# Substitutions in a minibinder against a Micromonospora acetyltransferase

The target is a predicted GNAT superfamily acetyltransferase from Micromonospora.

Target sequence: MSSEEQALVAEELIDSVERGRFELYRDGELVGWLYYTHLKPNRYALRHTEVESSHQHQGVAGAMVRRVFDEIRAREGTITAICPFVVEFLSRTTTYADLIDARHPGYSDRAAAESAQAKTGG

Starting binder: NLDFSGLSIAELRFLIRRIKYILKILMREIEALEEEEDETGDEEVTEALSRIANIYFALEYIVFRLEKALEEQEEKEEEGGGGEEEQ

Predicted starting complex, target first:
């Protein structure tokens, strides 16, 4: 598929409040989703990220996280970073540092976030 | 990694249901601590809230992994059923 054909792909982020997740669609197809818990006073604990198996390694997770951060900023909200991918994303840039909740920032270290999920599984 | 491949569909559904019940109880505690934190600004409340929330998120991750295992098990039964012709 050429770069021009990929540039015509419609991408849309939808907030599924009922499911507690943000959903990323490309040409009407659900390609990724990010589960959250909405806490007070307007804090989004970003818990874990999933990418549809046929769309892995296509930048879906990164694109979704950027759109989610933009949406949370527009809602004047903050982030508690739980998901290892989100923690890693936040560790590599200062662009979204202002969104991290002052009282409940979550993990600042990807290895700690991964260990917490692995410990739960093991 | 979590590996639930040895569990039946019924066992997976049972665990998911039981843990989701625990999650509901924990969320009520989280909400109560959120109200106390807002009212008092007490750092000990903030710490307690953070610890209980971490437990909630850990159990939610277990449910997430169980739901994935359930989906995989259901797919296997569909493939097995779809691949056999009866005579």
């Amino acid at each position: 598929m050429s770069s021009e054909e990929q540039a015509l792909v419609a991408e849309e982020l939808i907030d599924s409040v009922e499911r507690g997740r943000f959903e990323l669609y490309r040409d009407g197809e659900l390609v990724g989703w990010l589960y959250y818990t909405h806490l007070k006073p307007n804090r989004y604990a970003l818990r874990h990220t999933e990418v549809e198996s046929s769309h892995q390694h296509q930048g879906v997770a990164g694109a979704m996280v950027r759109r989610v951060f933009d949406e949370i900023r527009a809602r004047e909200g903050t982030i508690t970073a739980i998901c290892p991918f989100v923690v890693e994303f936040l560790s590599r840039t200062t662009t979204y540092a202002d969104l991290i909740d002052a009282r409940h920032p979550g993990y600042s270290d990807r290895a700690a976030a991964e260990s917490a999920q692995a410990k739960t599984g093991g | 990694n979590l590996d639930f491949s040895g569990l039946s569909i019924a066992e997976l559904r049972f665990l998911i249901r039981r843990i989701k019940y625990i999650l509901k109880i924990l969320m009520r505690e989280i909400e109560a601590l959120e109200e106390e934190e807002d009212e008092t600004g007490d750092e000990e409340v903030t710490e307690a809230l953070s610890r209980i929330a971490n437990i909630y998120f850990a159990l939610e991750y277990i449910v997430f992994r169980l739901e994935k295992a359930l989906e995989e098990q259901e797919e296997k039964e569909e493939e097995g059923g779809g691949g056999e012709e009866e005579q």

All structures and binding effects described here are computed predictions, not experimental findings.

## L26I and E34Q

Binder L26 has no steady target contact, while E34, also in helix 1, lies against target K40 and hydrogen-bonds to its backbone. When introduced into this binder, L26I and E34Q have essentially no effect on predicted binding. Q34 still touches K40 but bonds to the backbone of target L39, perhaps an even trade. The starting design is kept.

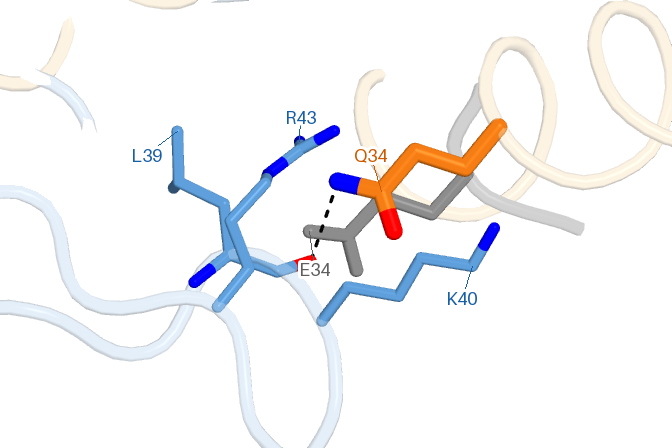
E34Q near target L39, K40 and R43, with the old side chain gray, the new one orange and target residues blue. Only one of the repeated predictions is pictured each time, with dashes for its possible hydrogen bonds; a bond that most other predictions lack is treated as absent in the text.

## E31K and F64Y

Binder E31 makes no lasting contact; F64, in helix 2, rests against target Y35, H48 and E50. Predicted affinity after E31K and F64Y is improved. Y64 keeps the ring's contacts and adds a hydrogen bond to E50, a plausible source of the gain. K31 stays off the interface but may help indirectly, as binder E35 now pairs with target K40. Both substitutions are carried forward.

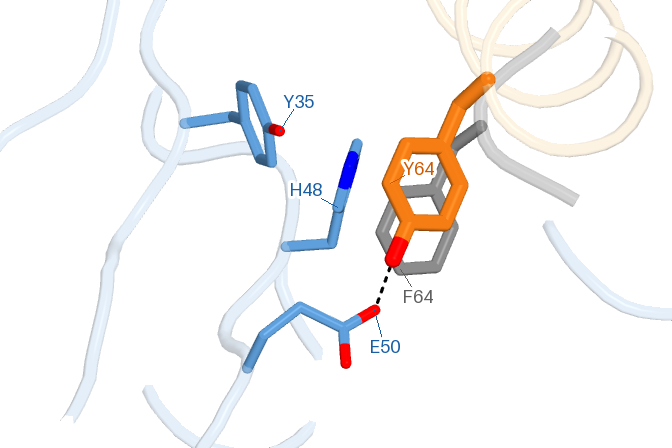
F64Y with target Y35, H48 and E50.

## E34D and F57M

Binder E34 now also forms a salt bridge with target R43, and F57, in helix 2, covers target T37, A45, R47 and I82. E34D with F57M is predicted to be affinity-reducing. The shorter D34 pairs with target K40 but loses the backbone bond and R43, while M57 retains only R47 and I82. Either loss could explain the decline, and the mutant is dropped.

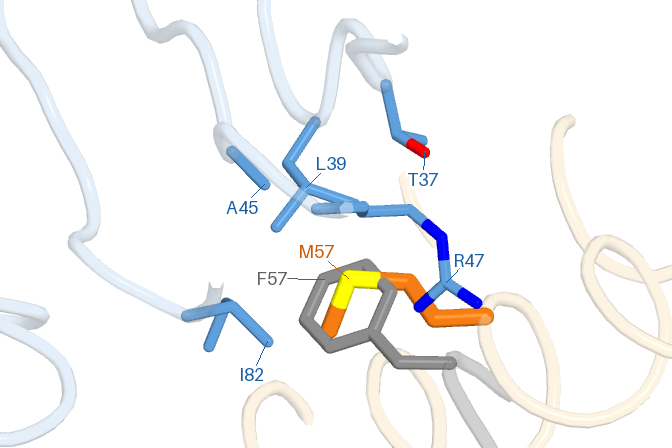
F57M with target T37, L39, A45, R47 and I82.

## I30M and Y61E

Binder I30 grazes target L39, and Y61 leans on target Q117. In the I30M/Y61E mutant, modelled recognition of the target is poorer than in the best design so far. M30 reaches L39, and E61 bonds to target H48 and touches T120. These contacts may not compensate for removing an aromatic ring. Neither substitution is kept.

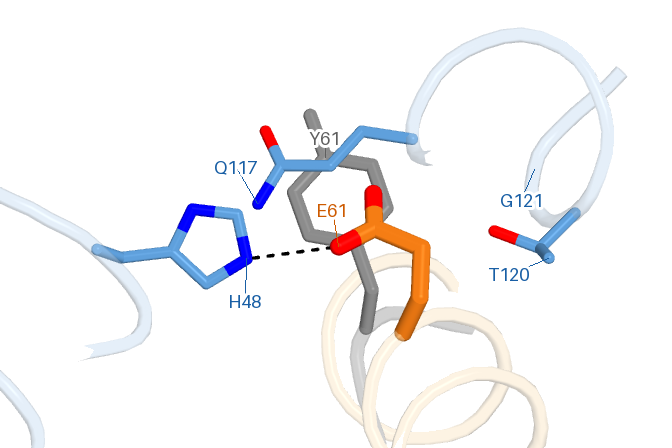
Y61E with target H48, Q117, T120 and G121.

## E34K and L49V

Binder E34 engages target K40 and R43, while L49, in helix 2, lies against target H104. When E34K and L49V are introduced into the best design so far, predicted binding declines sharply. No reliable bound arrangement emerges. Lysine may be repelled by K40 and R43, and valine may fall short of H104. Both are discarded.

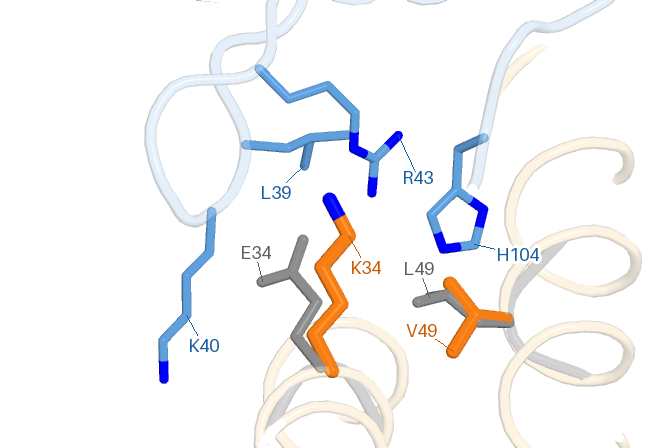
E34K and L49V, laid onto the earlier design's pose, with target L39, K40, R43 and H104.

## L2F and E37D

Binder L2, in a loop, brushes target T120 and G121. E37, in helix 1, lies against target R103 and H104, forming a salt bridge and a hydrogen bond respectively. In this binder, L2F and E37D greatly impair predicted binding. F2 meets G121, and D37 keeps the polar links but loses the packing, probably because it is shorter. Binder E35 and D38 also lose salt bridges. The mutant is set aside.

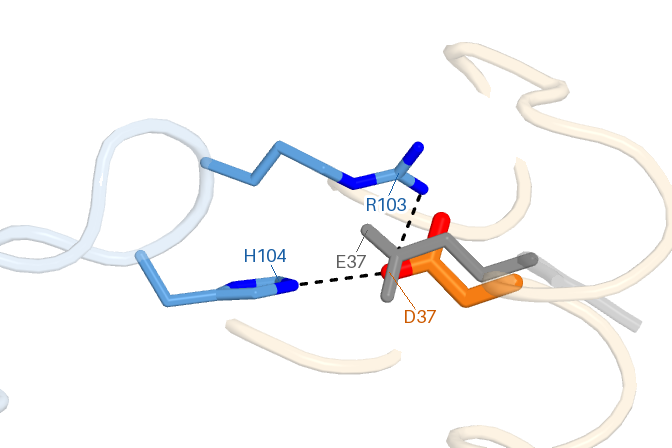
E37D with target R103 and H104.

## S50V and Y61K

Binder S50 only just reaches target H104, and Y61 contacts target Q117. Computed affinity after S50V and Y61K is greatly reduced. The complex cannot be modelled with confidence, so the cause is uncertain, although both mutants lacking the ring at position 61 have fared worse. Neither change is retained.

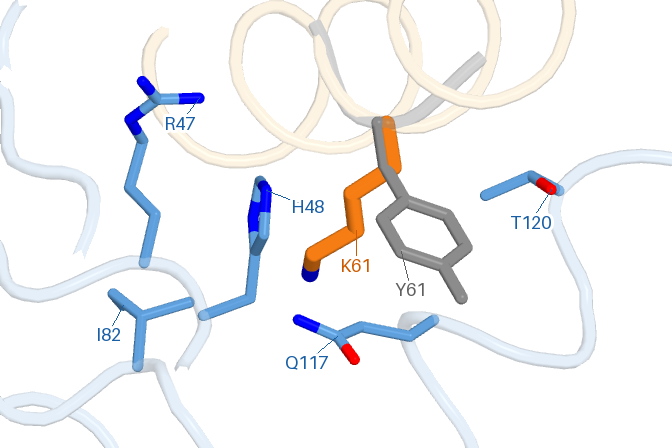
Y61K, laid onto the earlier design's pose, with target R47, H48, I82, Q117 and T120.

## L2F and A53L

Binder L2 skims target T120 and G121, while A53, in helix 2, has no steady partner. L2F with A53L is predicted to be affinity-enhancing. L53 reaches target L39, whereas F2 makes no stable contact here. The hydrophobic pairing of leucines is the likelier cause, though it is not tested alone. Binder E37 also switches its salt bridge from target R103 to R43. Both substitutions are carried forward.

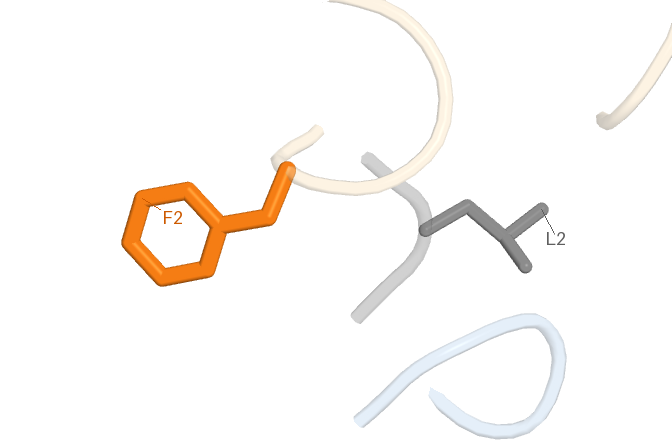
L2F, with the old binder laid onto the new pose and no target residue close enough to draw.

## Y64R and K68N

Binder Y64 sits against target Y35, H48 and E50, and both it and binder K68 form polar links to E50. The Y64R/K68N mutant is predicted to recognize the target less well than the best design so far. R64 touches only Y35, and N68 has no steady contact. Losing the hold on E50 probably contributes, and the pair is dropped.

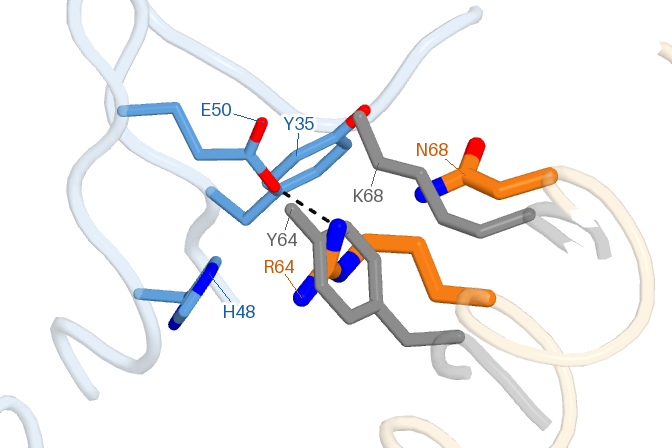
Y64R and K68N with target Y35, H48 and E50.

## E34Y and I62S

Binder E34 touches target L39 and K40 and bonds to the K40 backbone; I62 rests on target T120. When E34Y and I62S enter the best design so far, predicted binding holds about steady. Y34 loses the hydrogen bond but extends to target H104, while S62 largely withdraws from T120. Gains and losses may cancel, and the mutant is not adopted.

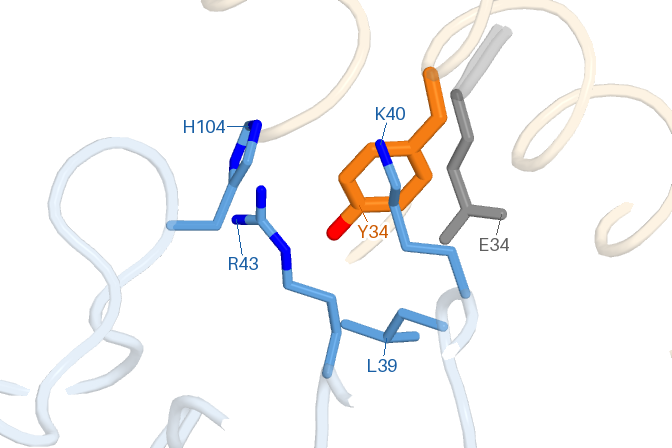
E34Y with target L39, K40, R43 and H104.

## L49R and I62V

Binder L49 contacts target H104, and I62 contacts target T120. Introduced into this binder, L49R and I62V severely impair modelled binding. R49 touches and hydrogen-bonds to H104, V62 hardly reaches T120, and binder E34 loses its hold on target L39 and the K40 backbone. Since the previous mutant tolerates a smaller residue at 62, suspicion falls on the added positive charge near target R103. Both are discarded.

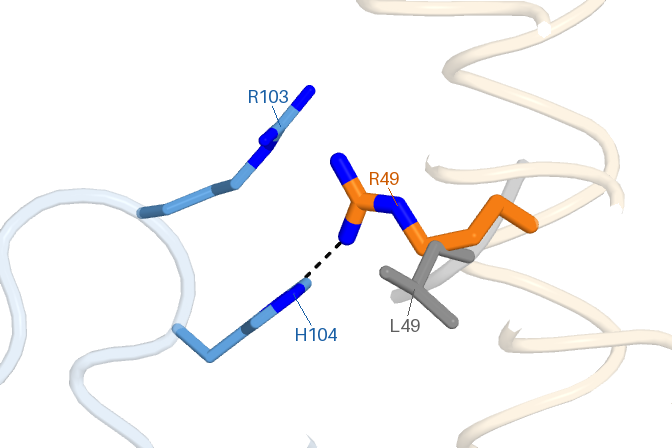
L49R with target R103 and H104.

## M27V and A58L

Binder M27 lies against target L39, while A58 grazes target T120. Expected affinity after M27V and A58L is reduced. L58 gains contact with T120, but V27 nearly loses L39, and binder E34 again gives up L39 and its backbone bond. A loosened grip by helix 1 may outweigh the gain. Neither is kept.

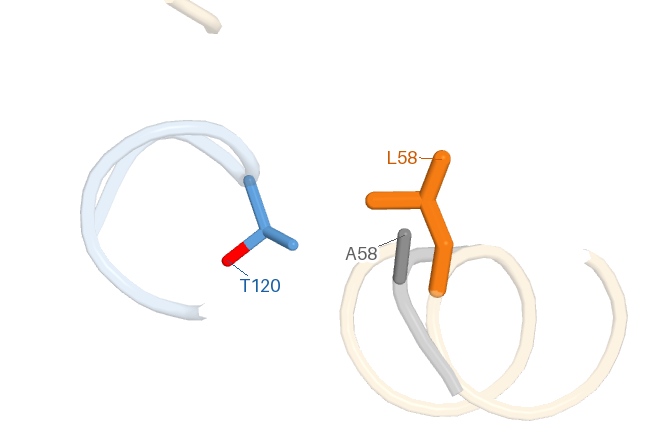
A58L with target T120.

## L53I and F57Y

Binder L53 meets target L39, and F57 covers target A45, R47 and I82. L53I with F57Y is predicted to be strongly affinity-reducing. Both new residues keep the same partners, and although binder E34 loses its backbone bond, the contacts do not explain so large a fall. The mutant is dropped.

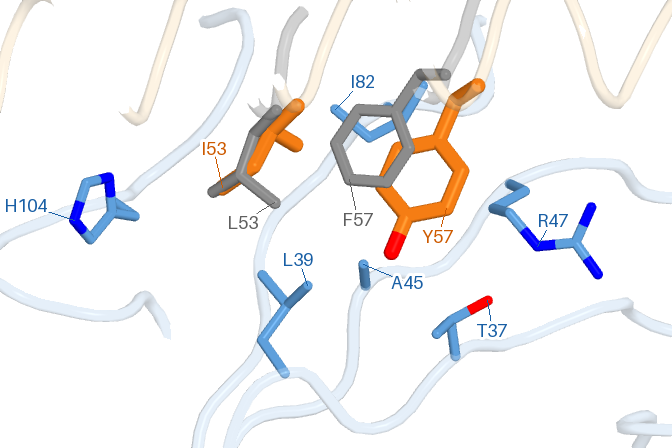
F57Y and L53I with target T37, L39, A45, R47, I82 and H104.

## E34P

Binder E34 contacts target L39 and K40, including the K40 backbone. In the E34P mutant, computed recognition is far poorer than in the best design so far. P34 loses these contacts and merely brushes target R103. Proline lacks a backbone NH and probably distorts helix 1 as well. It is not retained.

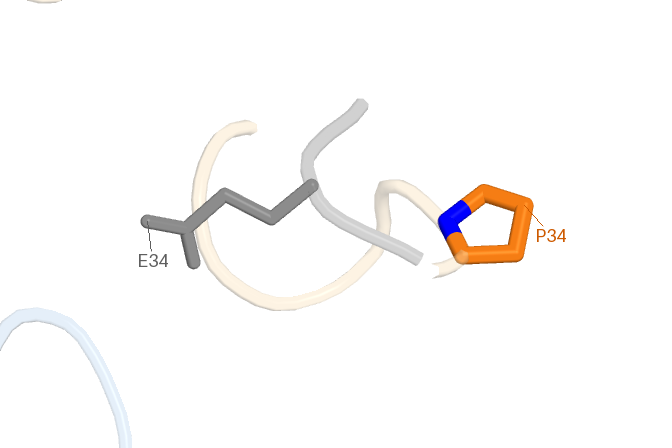
E34P, with the old binder laid onto the new pose and no target residue close enough to draw.

## F57M and K68H

Binder F57 spans target A45, R47 and I82, while K68 forms a salt bridge with target E50. When F57M and K68H are introduced into the best design so far, predicted binding declines. M57 touches only R47, and H68 replaces the salt bridge with a hydrogen bond. Both F57M mutants lose ground, suggesting that this patch prefers a broad ring. Neither substitution is kept.

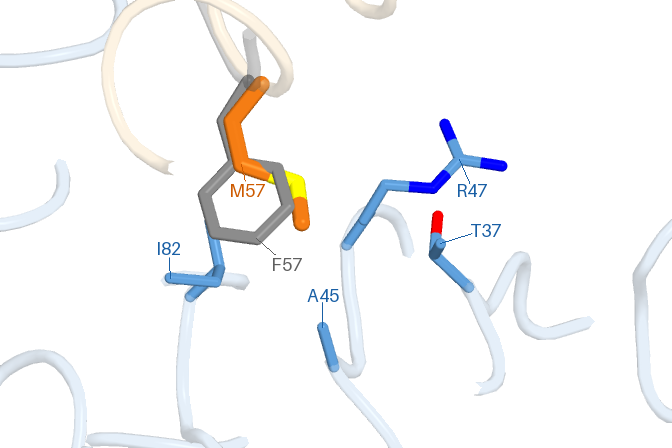
F57M with target T37, A45, R47 and I82.

## E34Q

Binder E34 lies against target L39 and K40, bonding to the K40 backbone. Introduced alone into this binder, E34Q improves predicted binding. Q34 keeps the packing and hydrogen-bonds to the L39 backbone and to target R43, plausibly because an amide can both donate and accept. Binder D38 also pairs with target K40 and R103. The earlier neutral result may reflect the accompanying L26I or the different background. E34Q is carried forward.

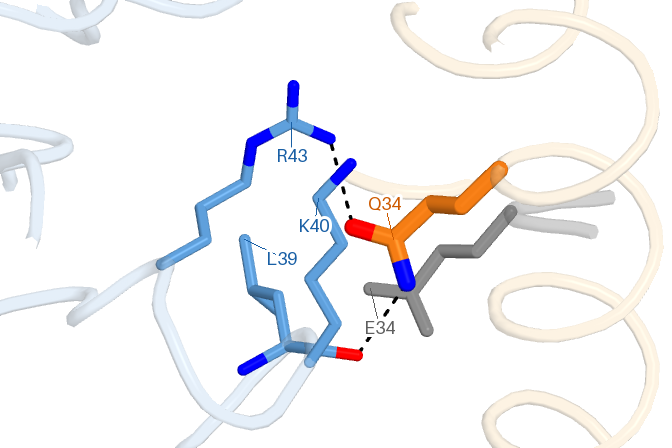
E34Q with target L39, K40 and R43.

## What the predictions favor

The best design overall carries L2F, E31K, E34Q, A53L and F64Y. It is predicted to bind far better than the starting design, with a confidently modelled interface.

Final binder: NFDFSGLSIAELRFLIRRIKYILKILMREIKALQEEEDETGDEEVTEALSRILNIYFALEYIVYRLEKALEEQEEKEEEGGGGEEEQ

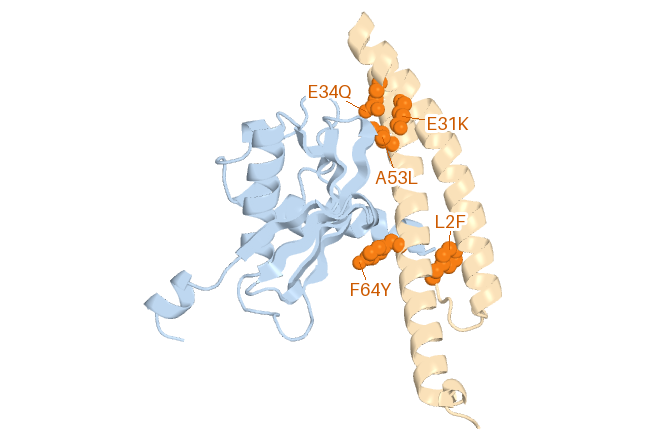
The final complex, with the target pale blue, the binder pale orange and side chains that differ from the start as orange spheres.

On helix 1, the predictions favor glutamine at binder position 34, beside target L39, K40 and R43, with acidic E37 and D38 facing the target's basic K40, R43 and R103.

On helix 2, they favor leucines at 49 and 53 against target H104 and L39, phenylalanine at 57 over target A45, R47 and I82, and tyrosine at 61 against target H48 and Q117. Binder E60 pairs with target R47, while Y64 and K68 hold target E50.

The predictions disfavor proline at binder position 34. They also argue against positive charge at 34 or 49, shortening E37, and removing the rings at 57, 61 or 64, though these lessons come from paired substitutions and are less certain.